Designing a minibinder against Mini-ribonuclease 3

The surface this binder covers is mostly helical and runs into a loop near the end of the target's chain. Nonpolar side chains lie along it, bordered by glutamates, arginines and lysine. The target is Mini-ribonuclease 3 from an unclassified Desulfotomaculum, or possibly one domain of it, and the binder has 64 residues. All structures here are modeled, so read every effect on binding as a prediction rather than a measurement.

Target sequence: MESNFLDNIPAGEQFLQNKKSPPEEIPVLVLAYLGDAVYDLYIRQYLIEQGITRLNVLHKKTTGYVRAEKQAIAIRFLEEHLSEDEAAVARRGRNAKNGHPKKGKDIGIYHYSTGMEALVGYLYLKQNYKRLQEVLTIAREAVEMSEISLVQKQ

Starting binder: SLTYPQRLKLRFLREYPSAEAAEAFRRAYTAVNLKKLSSGEKISEAEFDEKVLKKARRILKRMQ

The predicted pose of the binder on its target:
């Protein structure tokens, strides 16, 4: 069983004692903003644990997991496995209007990636760390699986 | 070097080289792995591999 990447962080003692807004009521783009950081942290820690200690290599590999296109892939893998509240948050993120518009074919990718990030931020603030770890693991592996294509035409 | 999910996917796709097989593998891997992660039960790598590949074959058969 893979240990939770938050095991060494004193969660819920000081930072979360004064929850003023339940995560369901937090604006979805704020959730996505937080989720971006949580996912990035998870990926960086994972890669360091795999033995990647050169900063340039760490940066490049991290980007290969956390860029919007890869996050969109990850949420697709997760969609049919989300609970009702998780799916609702992901939909809110996907449907949110942001102040950083994209043009052309990237609009759908960006919307799905925002849904992924919102889900991660939501689970983090709910302190559902077991489920958060499950989601992050699937997301990482979805990206890895998407990078293997056995089309025998090459 | 390949990651574990990539190696298992490659094993399946070498036997079933199609876009449908890739999707079947994805669905099987995600379902089996989420069940493993949520249960907390430890199973061997070999047992996990067999569960994923068996499910992927079943899903692929239904797609054809």
């Amino acid at each position: 069983m893979e240990s939770n990447f938050l095991d060494n962080i004193p969660a819920g003692e000081q930072f979360l004692q004064n929850k003023k807004s339940p995560p369901e009521e937090i604006p979805v783009l704020v959730l996505a903003y937080l989720g971006d950081a949580v996912y990035d942290l998870y990926i960086r820690q994972y890669l360091i644990e795999q033995g990647i200690t050169r900063l340039n290599v760490l940066h490049k590999k991290t980007t290969g997991y956390v860029r919007a296109e890869k996050q969109a892939i990850a949420i697709r893998f997760l969609e049919e496995h989300l609970s009702e509240d998780e799916a609702a948050v992901a939909r809110r993120g996907r449907n949110a209007k942001n102040g950083h518009p994209k043009k052309g074919k990237d609009i759908g990718i960006y919307h799905y990636s925002t849904g992924m990030e919102a889900l991660v931020g939501y689970l983090y603030l709910k302190q559902n760390y077991k489920r958060l770890q499950e989601v992050l693991t699937i997301a990482r592996e979805a990206v890895e699986m998407s990078e293997i294509s056995l089309v025998q035409k090459q | 070097s390949l990651t574990y999910p990539q190696r298992l996917k490659l094993r399946f796709l070498r036997e079933y080289p199609s876009a449908e097989a890739a999707e079947a593998f994805r669905r099987a891997y995600t379902a089996v792995n989420l069940k493993k992660l949520s249960s907390g039960e430890k199973i061997s790598e070999a047992e996990f591999d067999e569960k994923v590949l068996k499910k992927a074959r079943r899903i692929l058969k239904r797609m054809q």

At the start, the binder's Thr3 and its first helix, including Pro5, Gln6, Lys9 and Leu10, lie along the target from Glu141 to Leu150. Its second helix crosses the target's Met145, Phe77, His81 and Ile138 and ends near Lys130. Each mutant is built from, and compared with, the best design so far, which we call the template.

The sequence containing arginine 26 to tryptophan is predicted to bind much more loosely. In the second helix, Arg26 rests on the target's Phe77. Trp26 also reaches Ile73, Ala142, Met145 and Ser146, and the binder's Glu23 gains a salt bridge to target Arg76, but its Thr3 loses a hydrogen bond to Glu144. The bulky ring may shift the whole binder, so touching more of the target need not help.

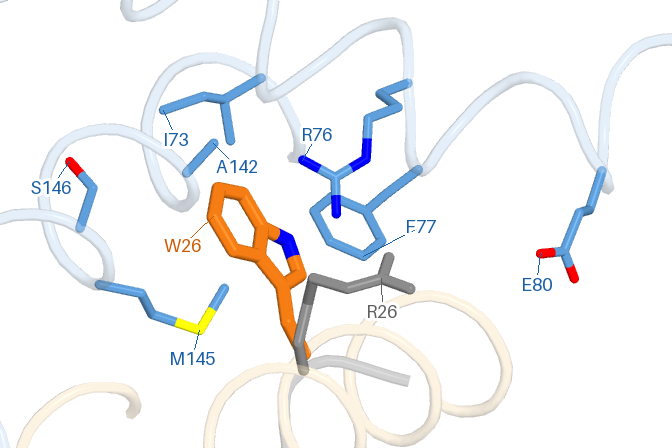
Arginine 26 to tryptophan near target Phe77 and Met145, with the old side chain gray, the new one orange and target residues blue. In every panel, a dashed line is a polar contact in that particular model; the text goes by what most predictions agree on, which may be fewer bonds.

For phenylalanine 25 to tyrosine with leucine 37 to valine, the model expects binding to fall sharply. In the template, Phe25 lies against target Met145, and Leu37 against Glu134 and Thr137. The mutant cannot be placed reliably on the target, and this pair alone cannot tell us which change is responsible.

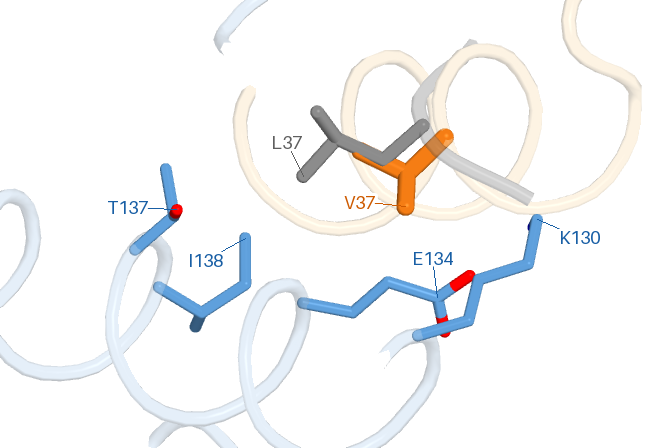
Leucine 37 to valine, overlaid on the template's pose, near target Lys130, Glu134 and Thr137.

Applied to the template, serine 38 to arginine disfavors predicted binding. At the end of the second helix, Arg38 keeps the backbone hydrogen bond to target Lys130 and adds a salt bridge to Glu134. It also comes close to the target's Arg131, and that repulsion may outweigh the gain.

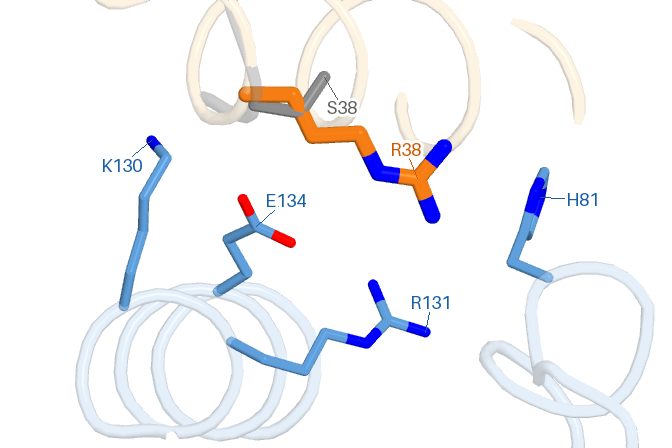
Serine 38 to arginine near target Lys130, Arg131 and Glu134.

The short version for phenylalanine 25 to tyrosine alone: much worse predicted binding. Again the model finds no trustworthy placement, so this change is enough to account for the earlier pair's result. Tyrosine adds only a hydroxyl, which may lack room or a polar partner where Phe25 meets target Met145.

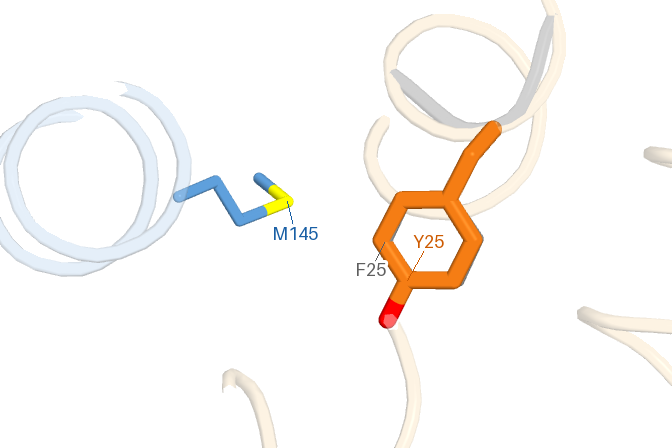
Phenylalanine 25 to tyrosine, overlaid on the template's pose, beside target Met145.

Now take glutamate 41 to phenylalanine. This mutant is expected to bind more weakly than the template. Neither side chain keeps in touch with the target from this loop position, so the contacts offer no explanation.

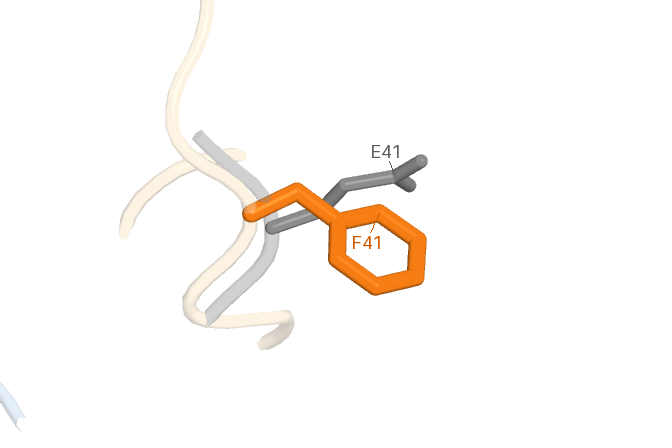
Glutamate 41 to phenylalanine, with no target residue near enough to draw.

The sequence containing arginine 27 to glycine binds more loosely in the model. Arg27 only grazes target Glu80, and Gly27 makes no lasting contact. Glycine is a poor helix former, so the cost may lie in a less stable second helix.

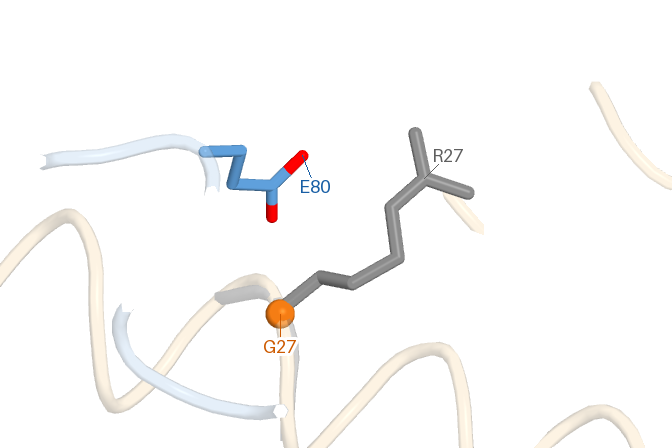
Arginine 27 to glycine beside target Glu80.

For tyrosine 29 to lysine with serine 38 to histidine, binding is expected to fall steeply. Tyr29 hydrogen-bonds to target Glu141 and lies against both it and Met145, while the backbone of Ser38 bonds to Lys130. The mutant has no dependable modeled position. Losing the ring is a plausible cause, but the histidine may contribute.

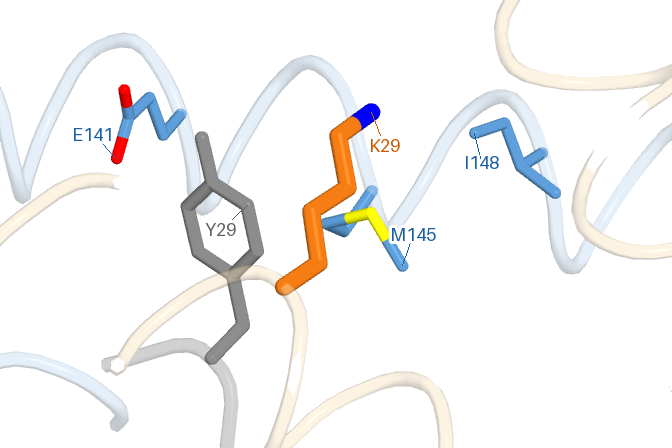
Tyrosine 29 to lysine near target Glu141, Met145 and Ile148.

Applied to the template, glycine 40 to aspartate is about neutral for predicted binding. Neither residue engages the target steadily from this loop. The binder's Ser38 loses its backbone hydrogen bond to target Lys130, which suggests that this bond is dispensable.

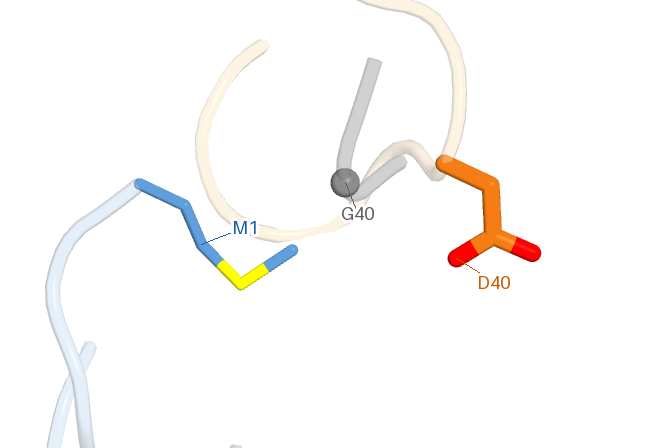
Glycine 40 to aspartate near target Met1.

For serine 39 to lysine, the short version is little predicted difference. Ser39, at the tip of the second helix, just brushes target Lys130, and Lys39 has no persistent partner. There is apparently little to lose here, and the template stays.

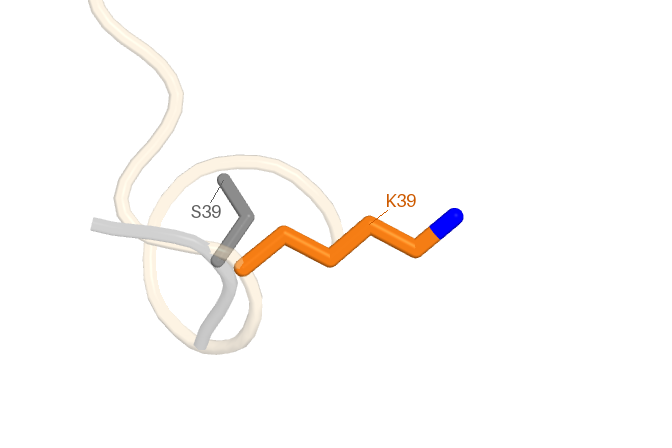
Serine 39 to lysine, with no target residue within drawing range.

Consider lysine 9 to methionine with serine 38 to arginine. This mutant is predicted to bind more strongly and becomes the template, carrying both changes. Lys9 hydrogen-bonds to the backbone of target Met145 and Ile148, whereas Met9 gives up those bonds and nestles against both nonpolar residues. Arg38 again sits by Glu134 and Arg131. Since it was unfavorable alone, the gain probably comes from Met9, which can cover this patch without burying a charge.

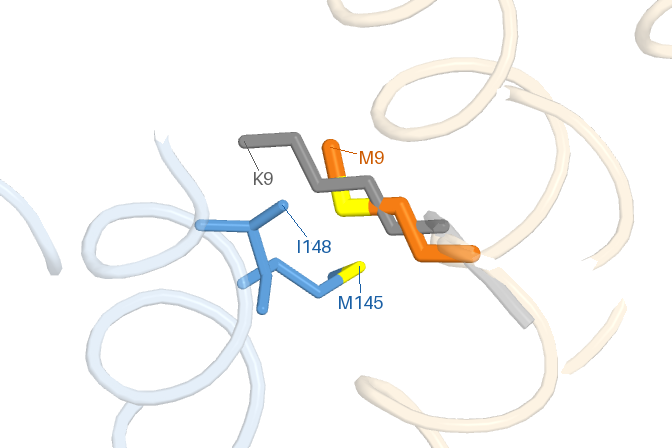
Lysine 9 to methionine beside target Met145 and Ile148.

The sequence containing methionine 9 to tryptophan and arginine 26 to phenylalanine is predicted to bind far more loosely. In the template both positions touch target Met145, and the mutant yields no credible complex. Rigid rings may crowd a surface that flexible chains can follow, though we cannot divide the effect between them.

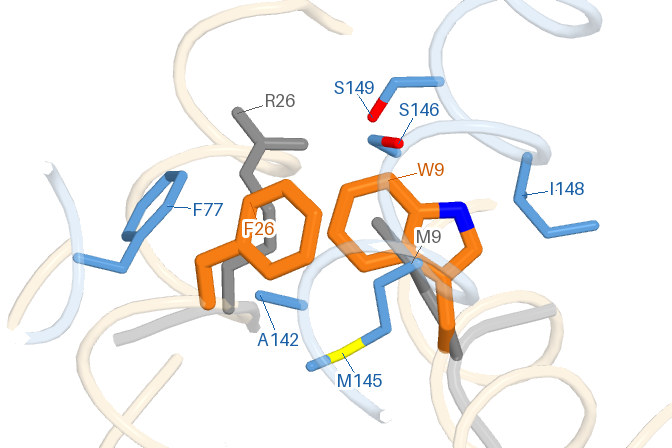
Methionine 9 to tryptophan and arginine 26 to phenylalanine near target Phe77, Met145 and Ile148.

For leucine 37 to tryptophan, the model expects binding to fall. Trp37 still lies on target Glu134 and Thr137 and extends to Gln133, but the backbones of binder residues 37 and 38 no longer bond to Lys130. The larger ring may be nudging this end of the helix out of place.

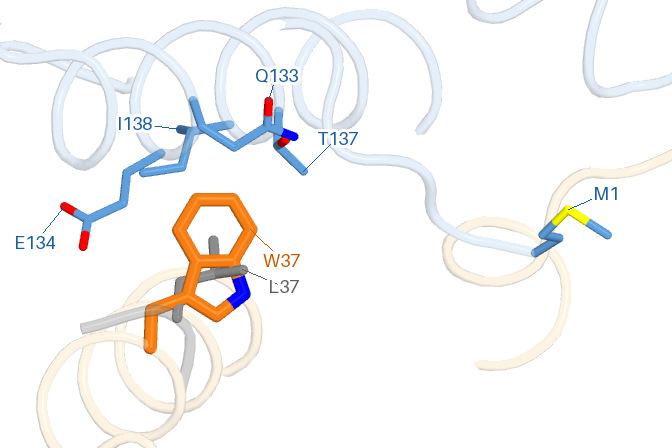
Leucine 37 to tryptophan near target Gln133, Glu134 and Thr137.

Applied to the template, threonine 30 to isoleucine favors predicted binding and is carried forward. From the middle of the second helix, Thr30 touches target His81 and Ile138. Ile30 keeps Ile138 and trades His81 for Phe77 and Met145. Replacing a hydroxyl with a little more hydrocarbon seems to suit this nonpolar cluster.

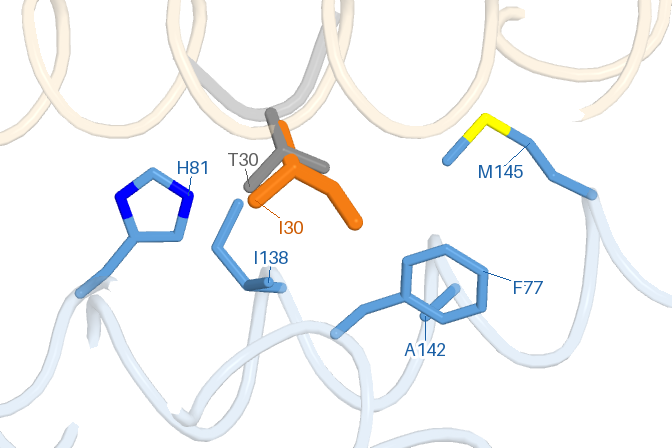
Threonine 30 to isoleucine among target Phe77, His81, Ile138 and Met145.

In short, leucine 10 to aspartate means much worse predicted binding. Leu10, in the first helix, rests on target Ile148, and Asp10 loses that contact. A short, charged side chain is probably a poor cover for a hydrophobic partner.

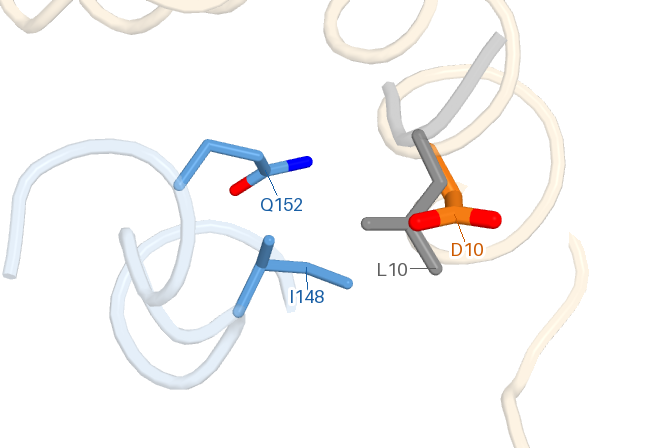
Leucine 10 to aspartate near target Ile148 and Gln152.

Next we evaluate methionine 9 to lysine with glutamate 15 to aspartate. This mutant is expected to bind far more weakly than the template. Lys9 touches target Met145 and Ile148 and regains its hydrogen bonds to their backbone, while position 15 stays off the interface. The result fits a preference for methionine at 9, but aspartate could also destabilize the first helix.

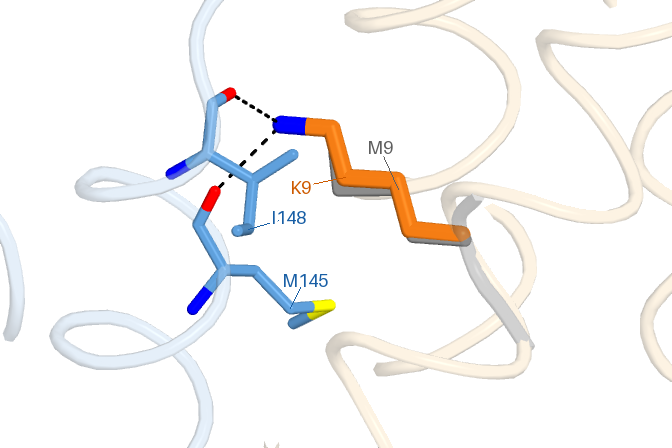
Methionine 9 to lysine beside target Met145 and Ile148.

The sequence containing isoleucine 30 to tyrosine binds much more loosely in the model. Tyr30 keeps target Phe77 and Ile138 but exchanges Met145 for His81. The binder's Leu34 leaves His81 and Ile138 for Glu134, its Arg38 forms a salt bridge with Glu134, and its Pro5 loses Met145. Such widespread rearrangement suggests that tyrosine is too large for the site.

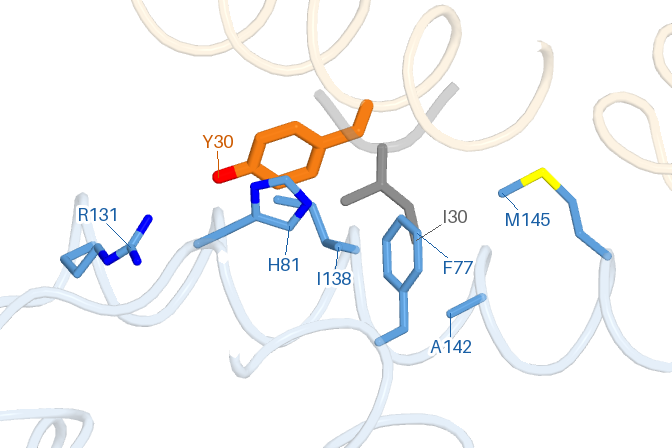
Isoleucine 30 to tyrosine among target Phe77, His81, Ile138 and Met145.

For arginine 26 to lysine, the model expects binding to rise, and this mutant becomes the template. Both side chains lie on target Phe77 and Met145, near the like charge of Arg76, so the contacts do not explain the gain. A slimmer chain may simply fit better, which would agree with the results for aromatic rings here.

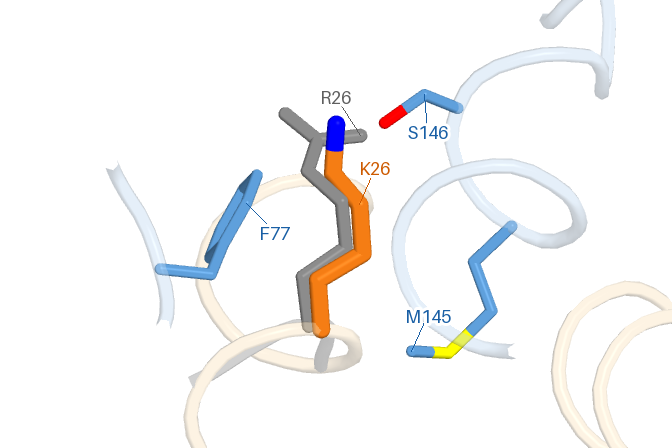
Arginine 26 to lysine near target Phe77, Met145 and Ser146.

Applied together, glutamine 6 to arginine and asparagine 33 to aspartate strongly disfavor predicted binding. Arg6 keeps target Ile148 but loses Gln6's hold on Glu144, including a hydrogen bond to its backbone. Asp33 replaces a hydrogen bond to target Glu141 with a nearby like charge. The binder also loses the links from Thr3 to Glu144, Pro5 to Glu141 and Glu23 to Arg76. Either change could be responsible.

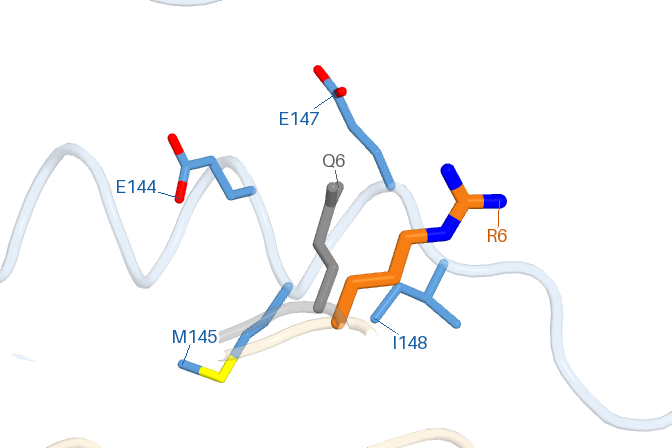
Glutamine 6 to arginine near target Glu144, Glu147 and Ile148.

The short version for threonine 3 to glutamine: much worse predicted binding. In the loop before the first helix, Thr3 hydrogen-bonds to target Glu144. The longer Gln3 still touches Glu144 but bonds to Tyr46 instead, which suggests that the choice of partner matters.

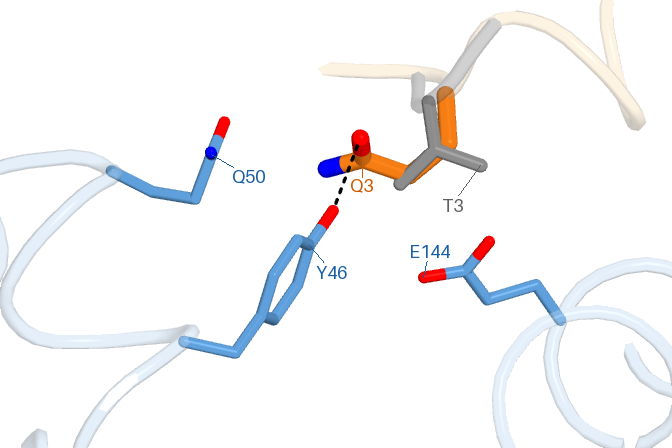
Threonine 3 to glutamine near target Tyr46, Gln50 and Glu144.

The best design carries lysine 9 to methionine, arginine 26 to lysine, threonine 30 to isoleucine and serine 38 to arginine. It is predicted to bind far better than the starting binder, and its interface is modeled with confidence.

Final binder: SLTYPQRLMLRFLREYPSAEAAEAFKRAYIAVNLKKLRSGEKISEAEFDEKVLKKARRILKRMQ

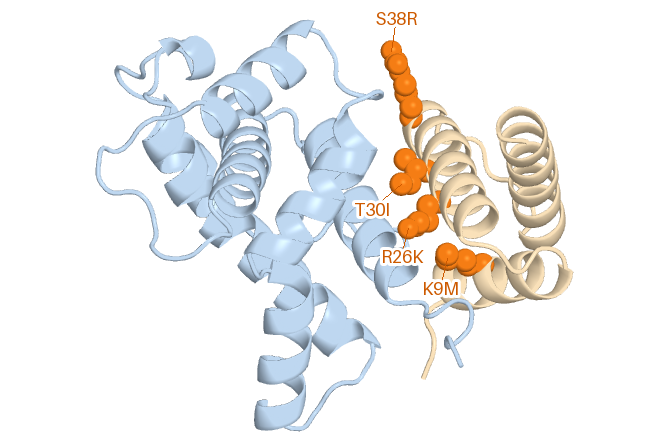
The final complex, with the target pale blue, the binder pale orange and the side chains that differ from the start as orange spheres.

The predictions favor close-fitting nonpolar cover for the target's Phe77, Ile138, Met145 and Ile148. On the binder, that means methionine at 9, leucine at 10, phenylalanine at 25 and a medium-sized isoleucine at 30, with a slender lysine at 26 and leucine at 37 farther along. Around this core, they favor keeping the neutral hydrogen-bond donors that meet the target's glutamates: Thr3 and Gln6 at Glu144, and Tyr29 and Asn33 at Glu141. Of these, only Thr3 is tested alone.

The predictions argue against large rings at binder positions 26, 30 and 37, a hydroxyl on the ring at 25, aspartate at 10 and glycine at 27. An acid facing target Glu141 is also suspect, and the binder's Arg38, though retained, shows no benefit of its own. Positions 39 and 40 tolerate the changes tried. Above all, this surface appears to reward side chains that fit without displacing their neighbors.